Client: The site on this bacterial universal stress protein features a tryptophan on a helix lined with glutamates. What suits a nanobody there?

The target: MENIKHCAVVVRRGQDIWEGTRTALGLAAHNYWAYLFVFDVEVAMNEALEENLEWLEEMECETYSNLQVNEQHGFKHIPLDKLARELKKMDLVIPFGNRTNGKEETDA

The starting nanobody: QLQLVESGGGLVQAGGSLRLSCTASGSPDIMGWFRQGPGKEREFVAVISLKRGYTYYVDSVKGRFTISRDNAKNTLYLQMNSLKSEDTAVYYCAALRKGQRNFYYWGKGTRVTVSS

Predicted complex (target, then binder):
């Protein structure tokens, strides 16, 4: 049995949420354990996003946000400090909407 | 125990079509197709949610392949159109049940060869 990689998708802007859900779905379809983290942005629901979130729920991908308001859309609330600790456990982190000041880390 | 049996593989000329079938002996929640080409790692092709009918495809097959399911017959299909030589692979049916985070159940595969 191979070790299954834990992969986090991190979204910080509303305009990136849909693409973030598609990336998490792609990771789950490739048989990774996929997680979606939405930081500091309230989710604006629409039909396309609702479909992706229902898909993620069926694939048992975990969805988290530091904003409690997003619980109405199925996100688990997680305080920012605990969220940072969860990200340190991931084999891969794919951030949307930001550039790191260091180098970009990829896990091939 | 959930068992998966694929059928429908064969030899087809480039540009042709082929339909794969996979019969399940139980009630999975999500089913999909994967493939392994010569000298390559196994790759995702398509998945379908059996409850809601949502589909998701790898980009290289979008518009050419269609995944579907006959719930009454417990059978998954992959309609493959406009086949290319790079589609040559052993195609595997896979399934998972709710509570599993990965595809746990796999068929033995059916071989598809696309000739130029």
């Amino acid at each position: 049995m191979e070790n299954i990689k834990h992969c986090a998708v991190v979204v910080r802007r509303g305009q990136d949420i849909w693409e973030g859900t598609r990336t998490a779905l792609g990771l789950a379809a490739h048989n990774y354990w996929a997680y979606l983290f939405v930081f500091d942005v309230e989710v604006a629901m629409n039909e396309a996003l609702e479909e992706n979130l229902e898909w993620l729920e069926e694939m048992e991908c975990e969805t988290y946000s530091n904003l409690q308001v997003n619980e109405q859309h199925g996100f688990k609330h997680i305080p920012l400090d605990k969220l940072a600790r969860e990200l340190k456990k991931m084999d891969l982190v794919i951030p949307f909407g930001n550039r790191t000041n260091g180098k970009e880390e990829t896990d091939a | 125990q959930l068992q998966l049996v694929e059928s429908g593989g064969g030899l087809v000329q480039a540009g042709g079509s082929l339909r794969l079938s996979c019969t399940a002996s139980g009630s999975p929640d999500i089913m999909g197709w994967f493939r392994q080409g010569p000298g390559k790692e196994r790759e995702f092709v398509a998945v379908i949610s059996l409850k809601r009918g949502y589909t998701y495809y790898v980009d290289s097959v979008k518009g050419r392949f269609t995944i579907s399911r006959d719930n009454a017959k417990n059978t998954l299909y992959l309609q493959m159109n406009s086949l290319k030589s790079e589609d040559t692979a052993v195609y595997y049916c896979a399934a998972l049940r709710k509570g599993q985070r990965n595809f746990y159940y796999w068929g033995k595969g059916t071989r598809v060869t696309v000739s130029s």

Consultant: Every structure and binding effect I describe is computed, not measured at the bench. Mutations are always in the binder, and the parent sequence changes only when I say so.

Client: What about proline in place of Lys51 and tryptophan in place of Tyr54? The lysine grazes target Glu58; the tyrosine lies against target Glu51, Glu54 and Trp55, hydrogen-bonding to Glu54.

Consultant: This mutant is a poorer predicted binder. It has no reliable pose, so contacts cannot explain why.

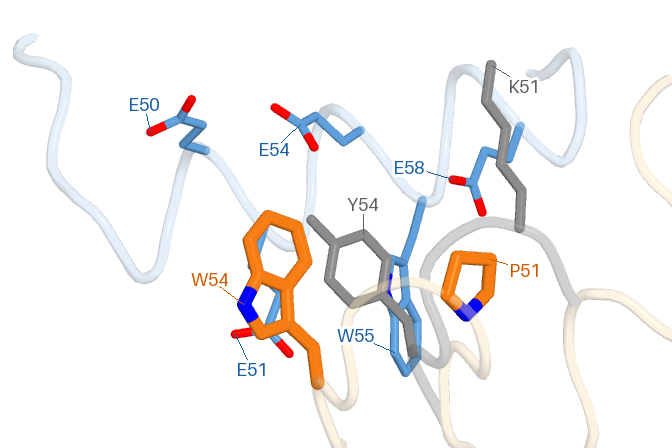
Pro51 and Trp54 are shown near target Glu54, Trp55 and Glu58, with old side chains gray, new ones orange and target residues blue. Each close-up shows one of several predicted models, with close polar atoms joined by dashes; the text counts only contacts that most of the models share.

Client: Phenylalanine in place of Ser49, and glycine in place of Tyr56? The serine touches target Trp55 and hydrogen-bonds to Glu58; the tyrosine covers target Arg22, Leu25, Gly26 and Ala29.

Consultant: Predicted affinity decreases sharply. Placement is uncertain, but crowding at 49 or losing the ring at 56 could be responsible.

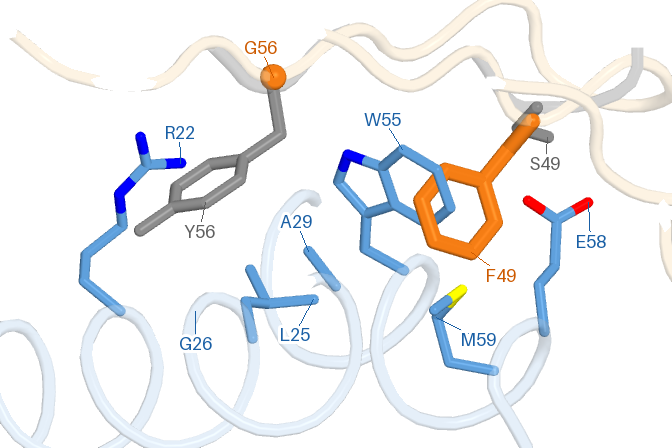
Phe49 and Gly56 are overlaid on the parent's pose near target Trp55 and Leu25.

Client: Arginine in place of Leu96, which lacks steady contact, and lysine in place of Arg101, which meets target Trp33, Glu60 and Glu62?

Consultant: A predicted gain, and both enter the parent sequence. Arg96 rests on target Met59 and hydrogen-bonds to its backbone, while Lys101 keeps the Trp33 contact and Glu62 salt bridge. The added bond, impossible for leucine's side chain, may help.

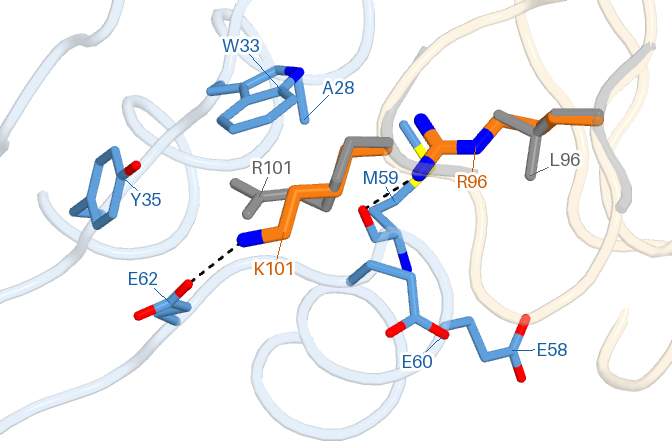
Arg96 and Lys101 appear with target Trp33, Met59 and Glu62.

Client: Isoleucine in place of Tyr54, on the target's acidic helix, and glutamate in place of Arg96, on target Met59?

Consultant: The pair is computed to be very unfavorable, with no dependable pose. Plausibly, both hydrogen bonds vanish and the acidic surface repels the glutamate.

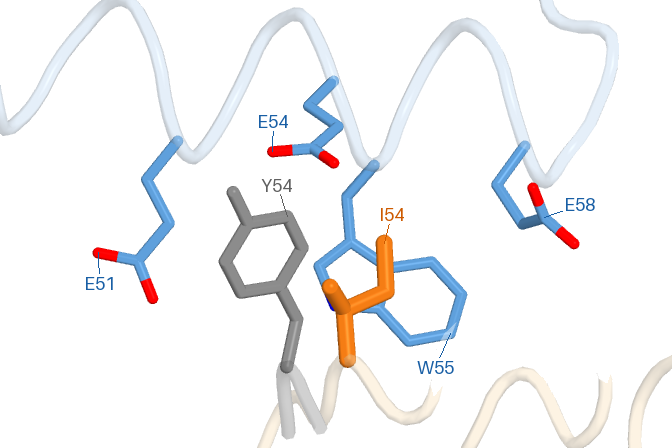
Ile54 appears with target Glu51, Glu54 and Trp55.

Client: Isoleucine in place of Arg96 and valine in place of Lys101, the partners of target Met59 and Glu62?

Consultant: The modelled interaction gets much weaker. Ile96 hardly reaches Met59, and Val101 touches target Trp33 without a salt bridge. Losing both polar links may be the cost.

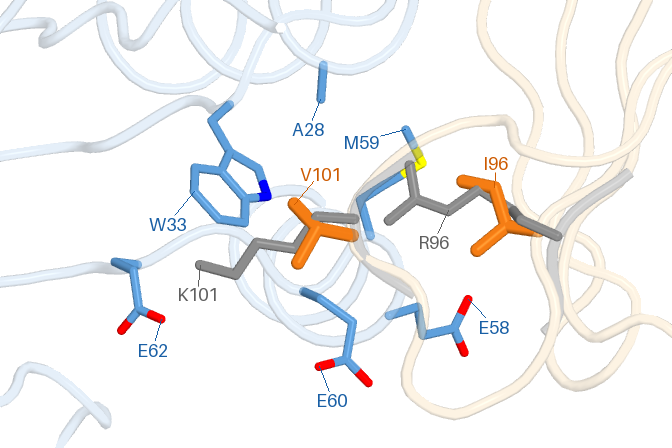
Ile96 and Val101 appear with target Trp33, Met59 and Glu62.

Client: Asparagine in place of Arg52, which salt-bridges target Glu54 and Glu58, and tyrosine in place of Arg96, on target Met59?

Consultant: Predicted affinity is about unchanged. Asn52 loses the bridges, but Tyr96 keeps the Met59 backbone bond and adds one to target Glu60. Position 96 may need a hydrogen-bond donor more than a charge.

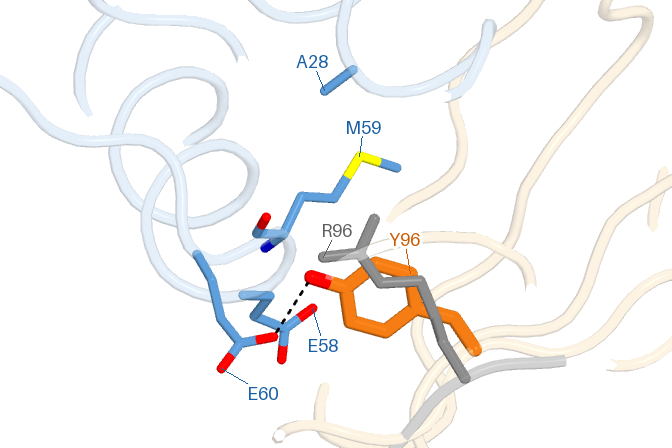
Tyr96 appears with target Met59 and Glu60.

Client: Glutamate in place of Thr55, which skims target Trp55, and phenylalanine in place of Asn102, which touches target Ile4?

Consultant: This is a comparable predicted binder. Phe102 also reaches target Asn31, Tyr32 and Trp33, but binder Gly99 loses its backbone bond to target Glu60, perhaps offsetting that.

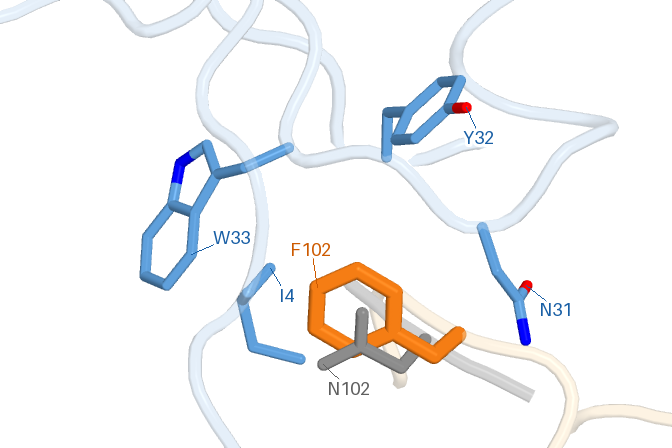
Phe102 appears with target Ile4, Asn31, Tyr32 and Trp33.

Client: Lysine in place of Arg97, which has no stable partner, and leucine in place of Asn102, beside target Ile4?

Consultant: Predicted affinity increases, and both are carried forward. Leu102 nestles against target Ile4, Asn31 and Tyr32, while Lys97 stays unengaged. Leucine's fit is a plausible cause, though the phenylalanine mutant shows that more contact need not help.

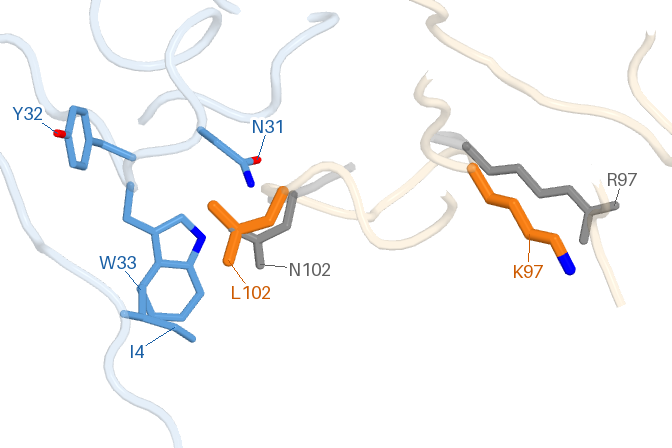
Leu102 and Lys97 appear with target Ile4, Asn31 and Tyr32.

Client: Aspartate in place of Ser49 and glutamate in place of Arg52, both partners of target Glu58?

Consultant: A large predicted loss. Asp49 puts negative charge beside Glu58, and Glu52 forfeits the salt bridges, so repulsion is likely.

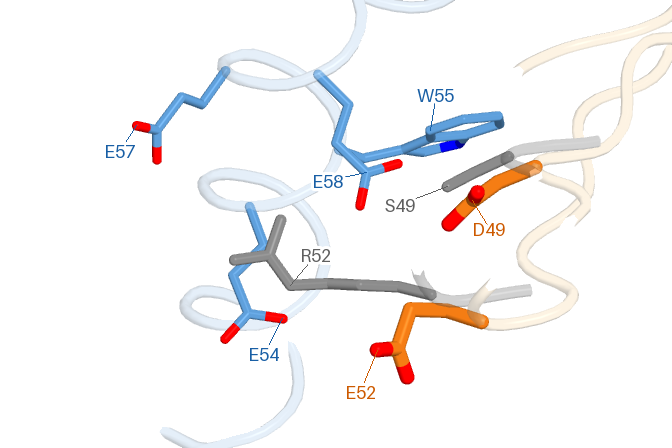
Asp49 and Glu52 appear with target Glu54, Trp55 and Glu58.

Client: Histidine in place of Ile30, which contacts target Trp55, Glu58 and Met59, and threonine in place of Phe103, which lies against target Asn31 with a backbone hydrogen bond?

Consultant: This is a far poorer predicted binder. His30 retains only Met59, Thr103 scarcely meets Asn31, and binder Arg96 lets go of Met59. Both positions may need hydrophobic side chains.

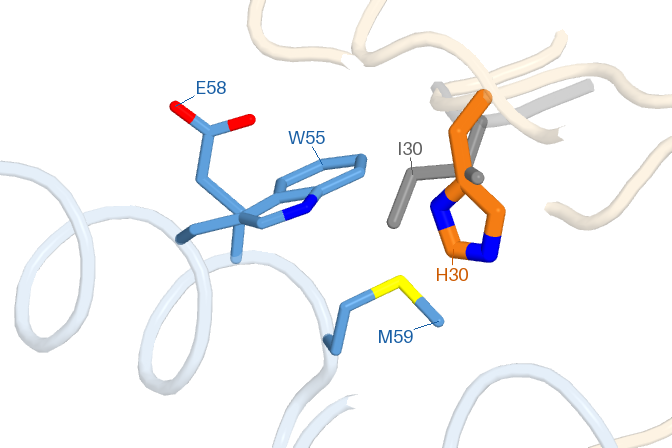
His30 appears with target Trp55, Glu58 and Met59.

Client: Lysine in place of Asp29, which brushes target Glu58, and valine in place of Ile30, on target Trp55, Glu58 and Met59?

Consultant: The modelled interaction gets stronger, making this the parent sequence. Lys29 lies along Glu58 and salt-bridges target Glu60, while Val30 still covers Trp55 and Met59. The charge reversal probably suits this acidic patch, though its effect isn't isolated.

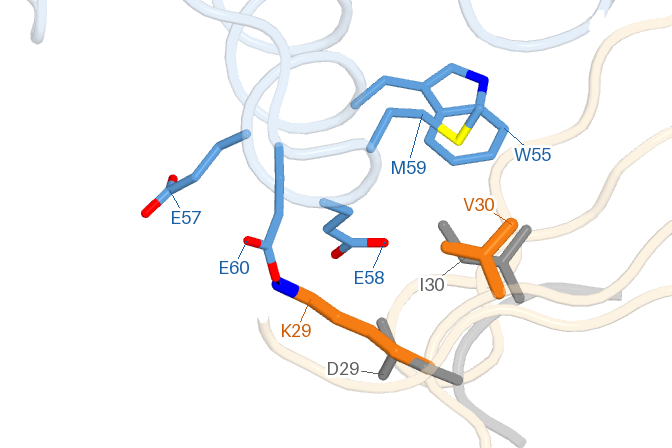
Lys29 and Val30 appear with target Trp55, Met59 and Glu60.

Client: Methionine in place of Ser49, hydrogen-bonded to target Glu58, and leucine in place of Arg52, paired with target Glu54 and Glu58?

Consultant: Predicted affinity decreases greatly. Met49 touches target Trp55, Glu58 and Met59, and Leu52 touches Glu54. Covering carboxylates without offering polar partners is probably costly.

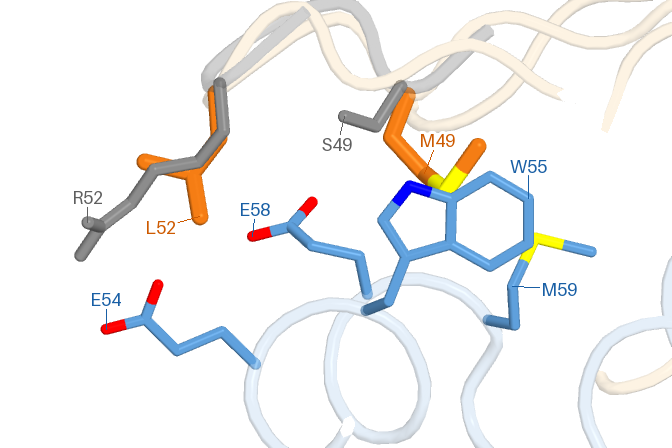
Met49 and Leu52 appear with target Glu54, Trp55 and Glu58.

Client: Valine in place of Ile48, marginally touching target Trp55, and histidine in place of Phe103, on target Asn31?

Consultant: That is computed to be strongly unfavorable. Val48 remains marginal, His103 has no lasting contact, and binder Phe34 and Leu102 also lose Asn31. This suggests that 103 steadies its neighbors.

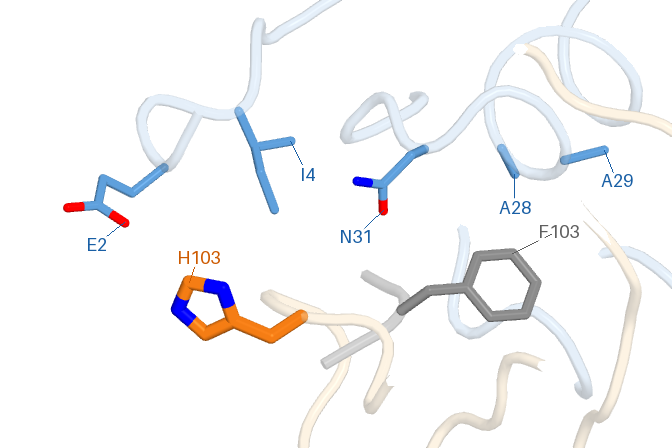
His103 appears with target Ile4 and Asn31.

Client: Tyrosine in place of Arg52, bridging target Glu54 and Glu58, and proline in place of Lys101, touching target Trp33, Glu62 and the Glu60 backbone?

Consultant: The modelled interaction holds roughly steady. Tyr52 leans on Glu54 and Glu58, while Pro101 makes only glancing contacts. New packing by binder Val30 and Lys51 against Glu58 may compensate.

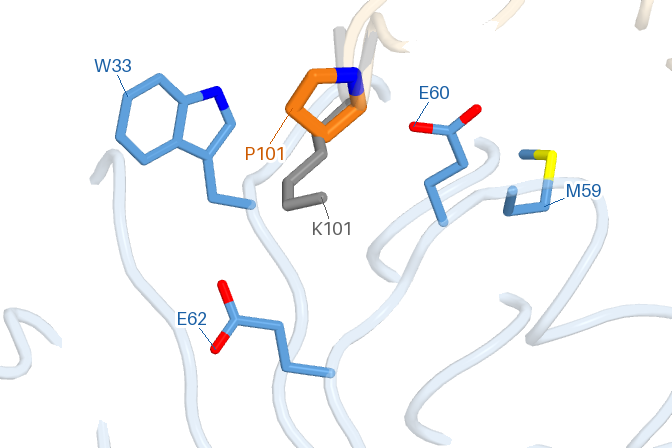
Pro101 appears with target Trp33, Glu60 and Glu62.

Client: Phenylalanine in place of both Tyr54 and Lys101, which hydrogen-bond to target Glu54 and Glu60 respectively?

Consultant: A predicted loss. Phe54 still lies on the acidic helix and Phe101 meets target Trp33 and Glu60, but both hydrogen bonds disappear, which may explain it.

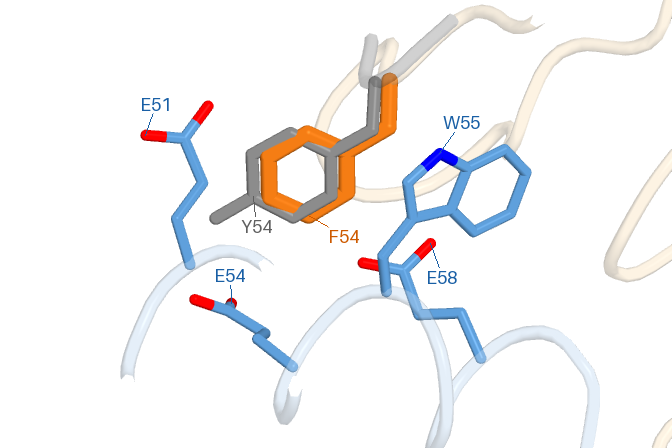
Phe54 appears with target Glu51, Glu54 and Trp55.

Client: Alanine in place of Lys98, just reaching target Glu60, and glycine in place of Lys101, against target Trp33 and Glu62?

Consultant: The modelled interaction gets weaker. Ala98 stays peripheral, and Gly101 offers only a backbone bond to Glu60. Reduced packing and positive charge could both matter.

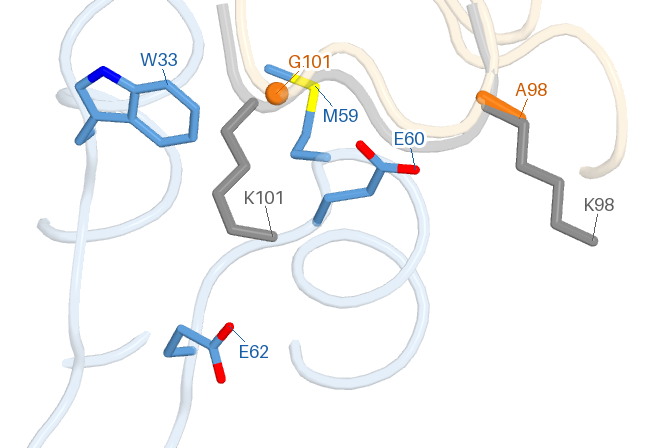
Ala98 and Gly101 appear with target Trp33, Glu60 and Glu62.

Client: Arginine in place of Ser49 and phenylalanine in place of Tyr54, the hydrogen-bond partners of target Glu58 and Glu54?

Consultant: The result is a much poorer predicted binder. Arg49 salt-bridges Glu54, but both original bonds go, as does binder Thr55's backbone bond to target Trp55. Position 49 may be too cramped even for a complementary charge.

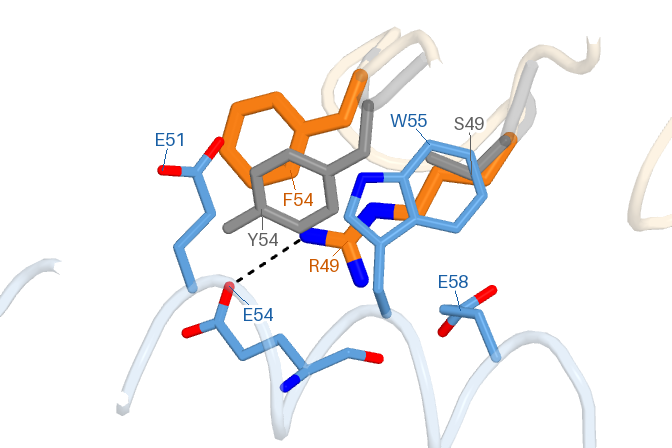
Arg49 and Phe54 appear with target Glu54, Trp55 and Glu58.

Client: Tyrosine in place of Gly99 and leucine in place of Phe103, whose backbones bond to target Glu60 and Asn31?

Consultant: Together they are computed to be about neutral. Tyr99 disengages and binder Lys29 loses its salt bridge, but Leu103 contacts target Ile4, Asn31, Tyr32 and Trp33. Another hydrophobic residue can apparently serve at 103.

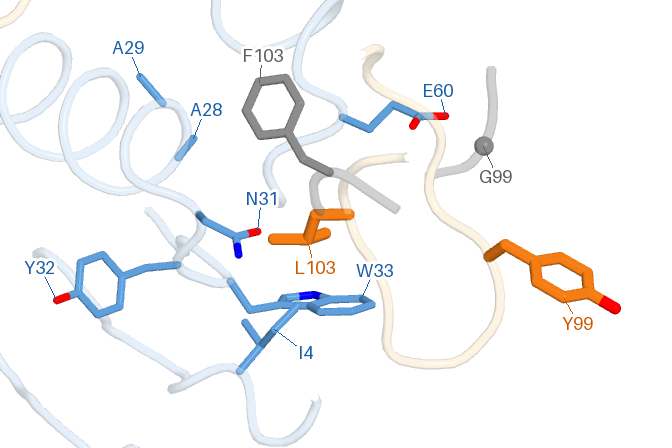
Tyr99 and Leu103 appear with target Ile4, Asn31 and Glu60.

Client: Histidine in place of Tyr54, bonded to target Glu54, and arginine in place of Lys98, grazing target Glu60?

Consultant: Predicted affinity hardly moves. Arg98 stays peripheral, while His54 touches target Glu51 and Trp55 and keeps the Glu54 bond, probably standing in for tyrosine as a polar ring.

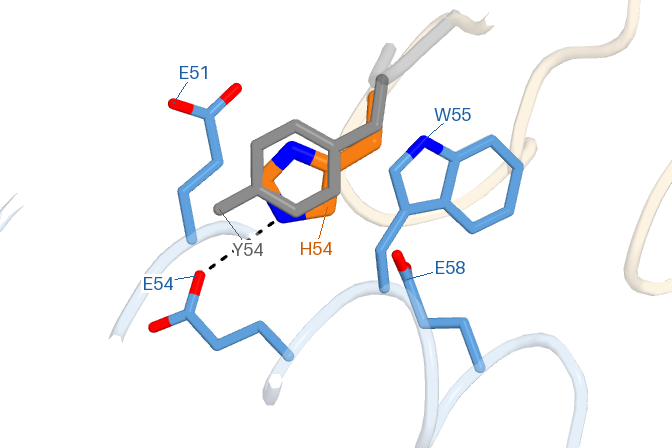
His54 appears with target Glu51, Glu54 and Trp55.

Client: Which design comes out best?

Consultant: The one carrying Lys29, Val30, Arg96, Lys97, Lys101 and Leu102. It is a far better predicted binder than the start, with a confidently modelled interface.

Its sequence: QLQLVESGGGLVQAGGSLRLSCTASGSPKVMGWFRQGPGKEREFVAVISLKRGYTYYVDSVKGRFTISRDNAKNTLYLQMNSLKSEDTAVYYCAARKKGQKLFYYWGKGTRVTVSS

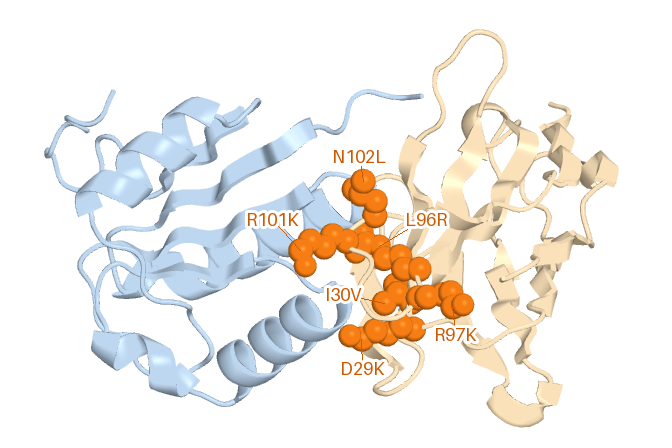
The final complex shows the target pale blue, the binder pale orange and the mutated side chains as orange spheres.

Client: So what does this target want?

Consultant: Mutations come in pairs, so individual preferences are inferences. Around target Trp55, the predictions favor valine or isoleucine at binder position 30, a small serine at 49 and a hydrogen-bonding tyrosine or histidine at 54. Binder Phe44 and Tyr56 cover the target helix containing Ala29.

They also favor a donor at 96 for target Met59's backbone, hydrophobic residues at 102 and 103 around target Asn31, and positive charges at 29, 52 and 101 facing the glutamates, although those at 52 and 101 are replaceable in some combinations. They argue against bulk at 49, polar residues at 30 or 103, and acids at 49, 52 or 96.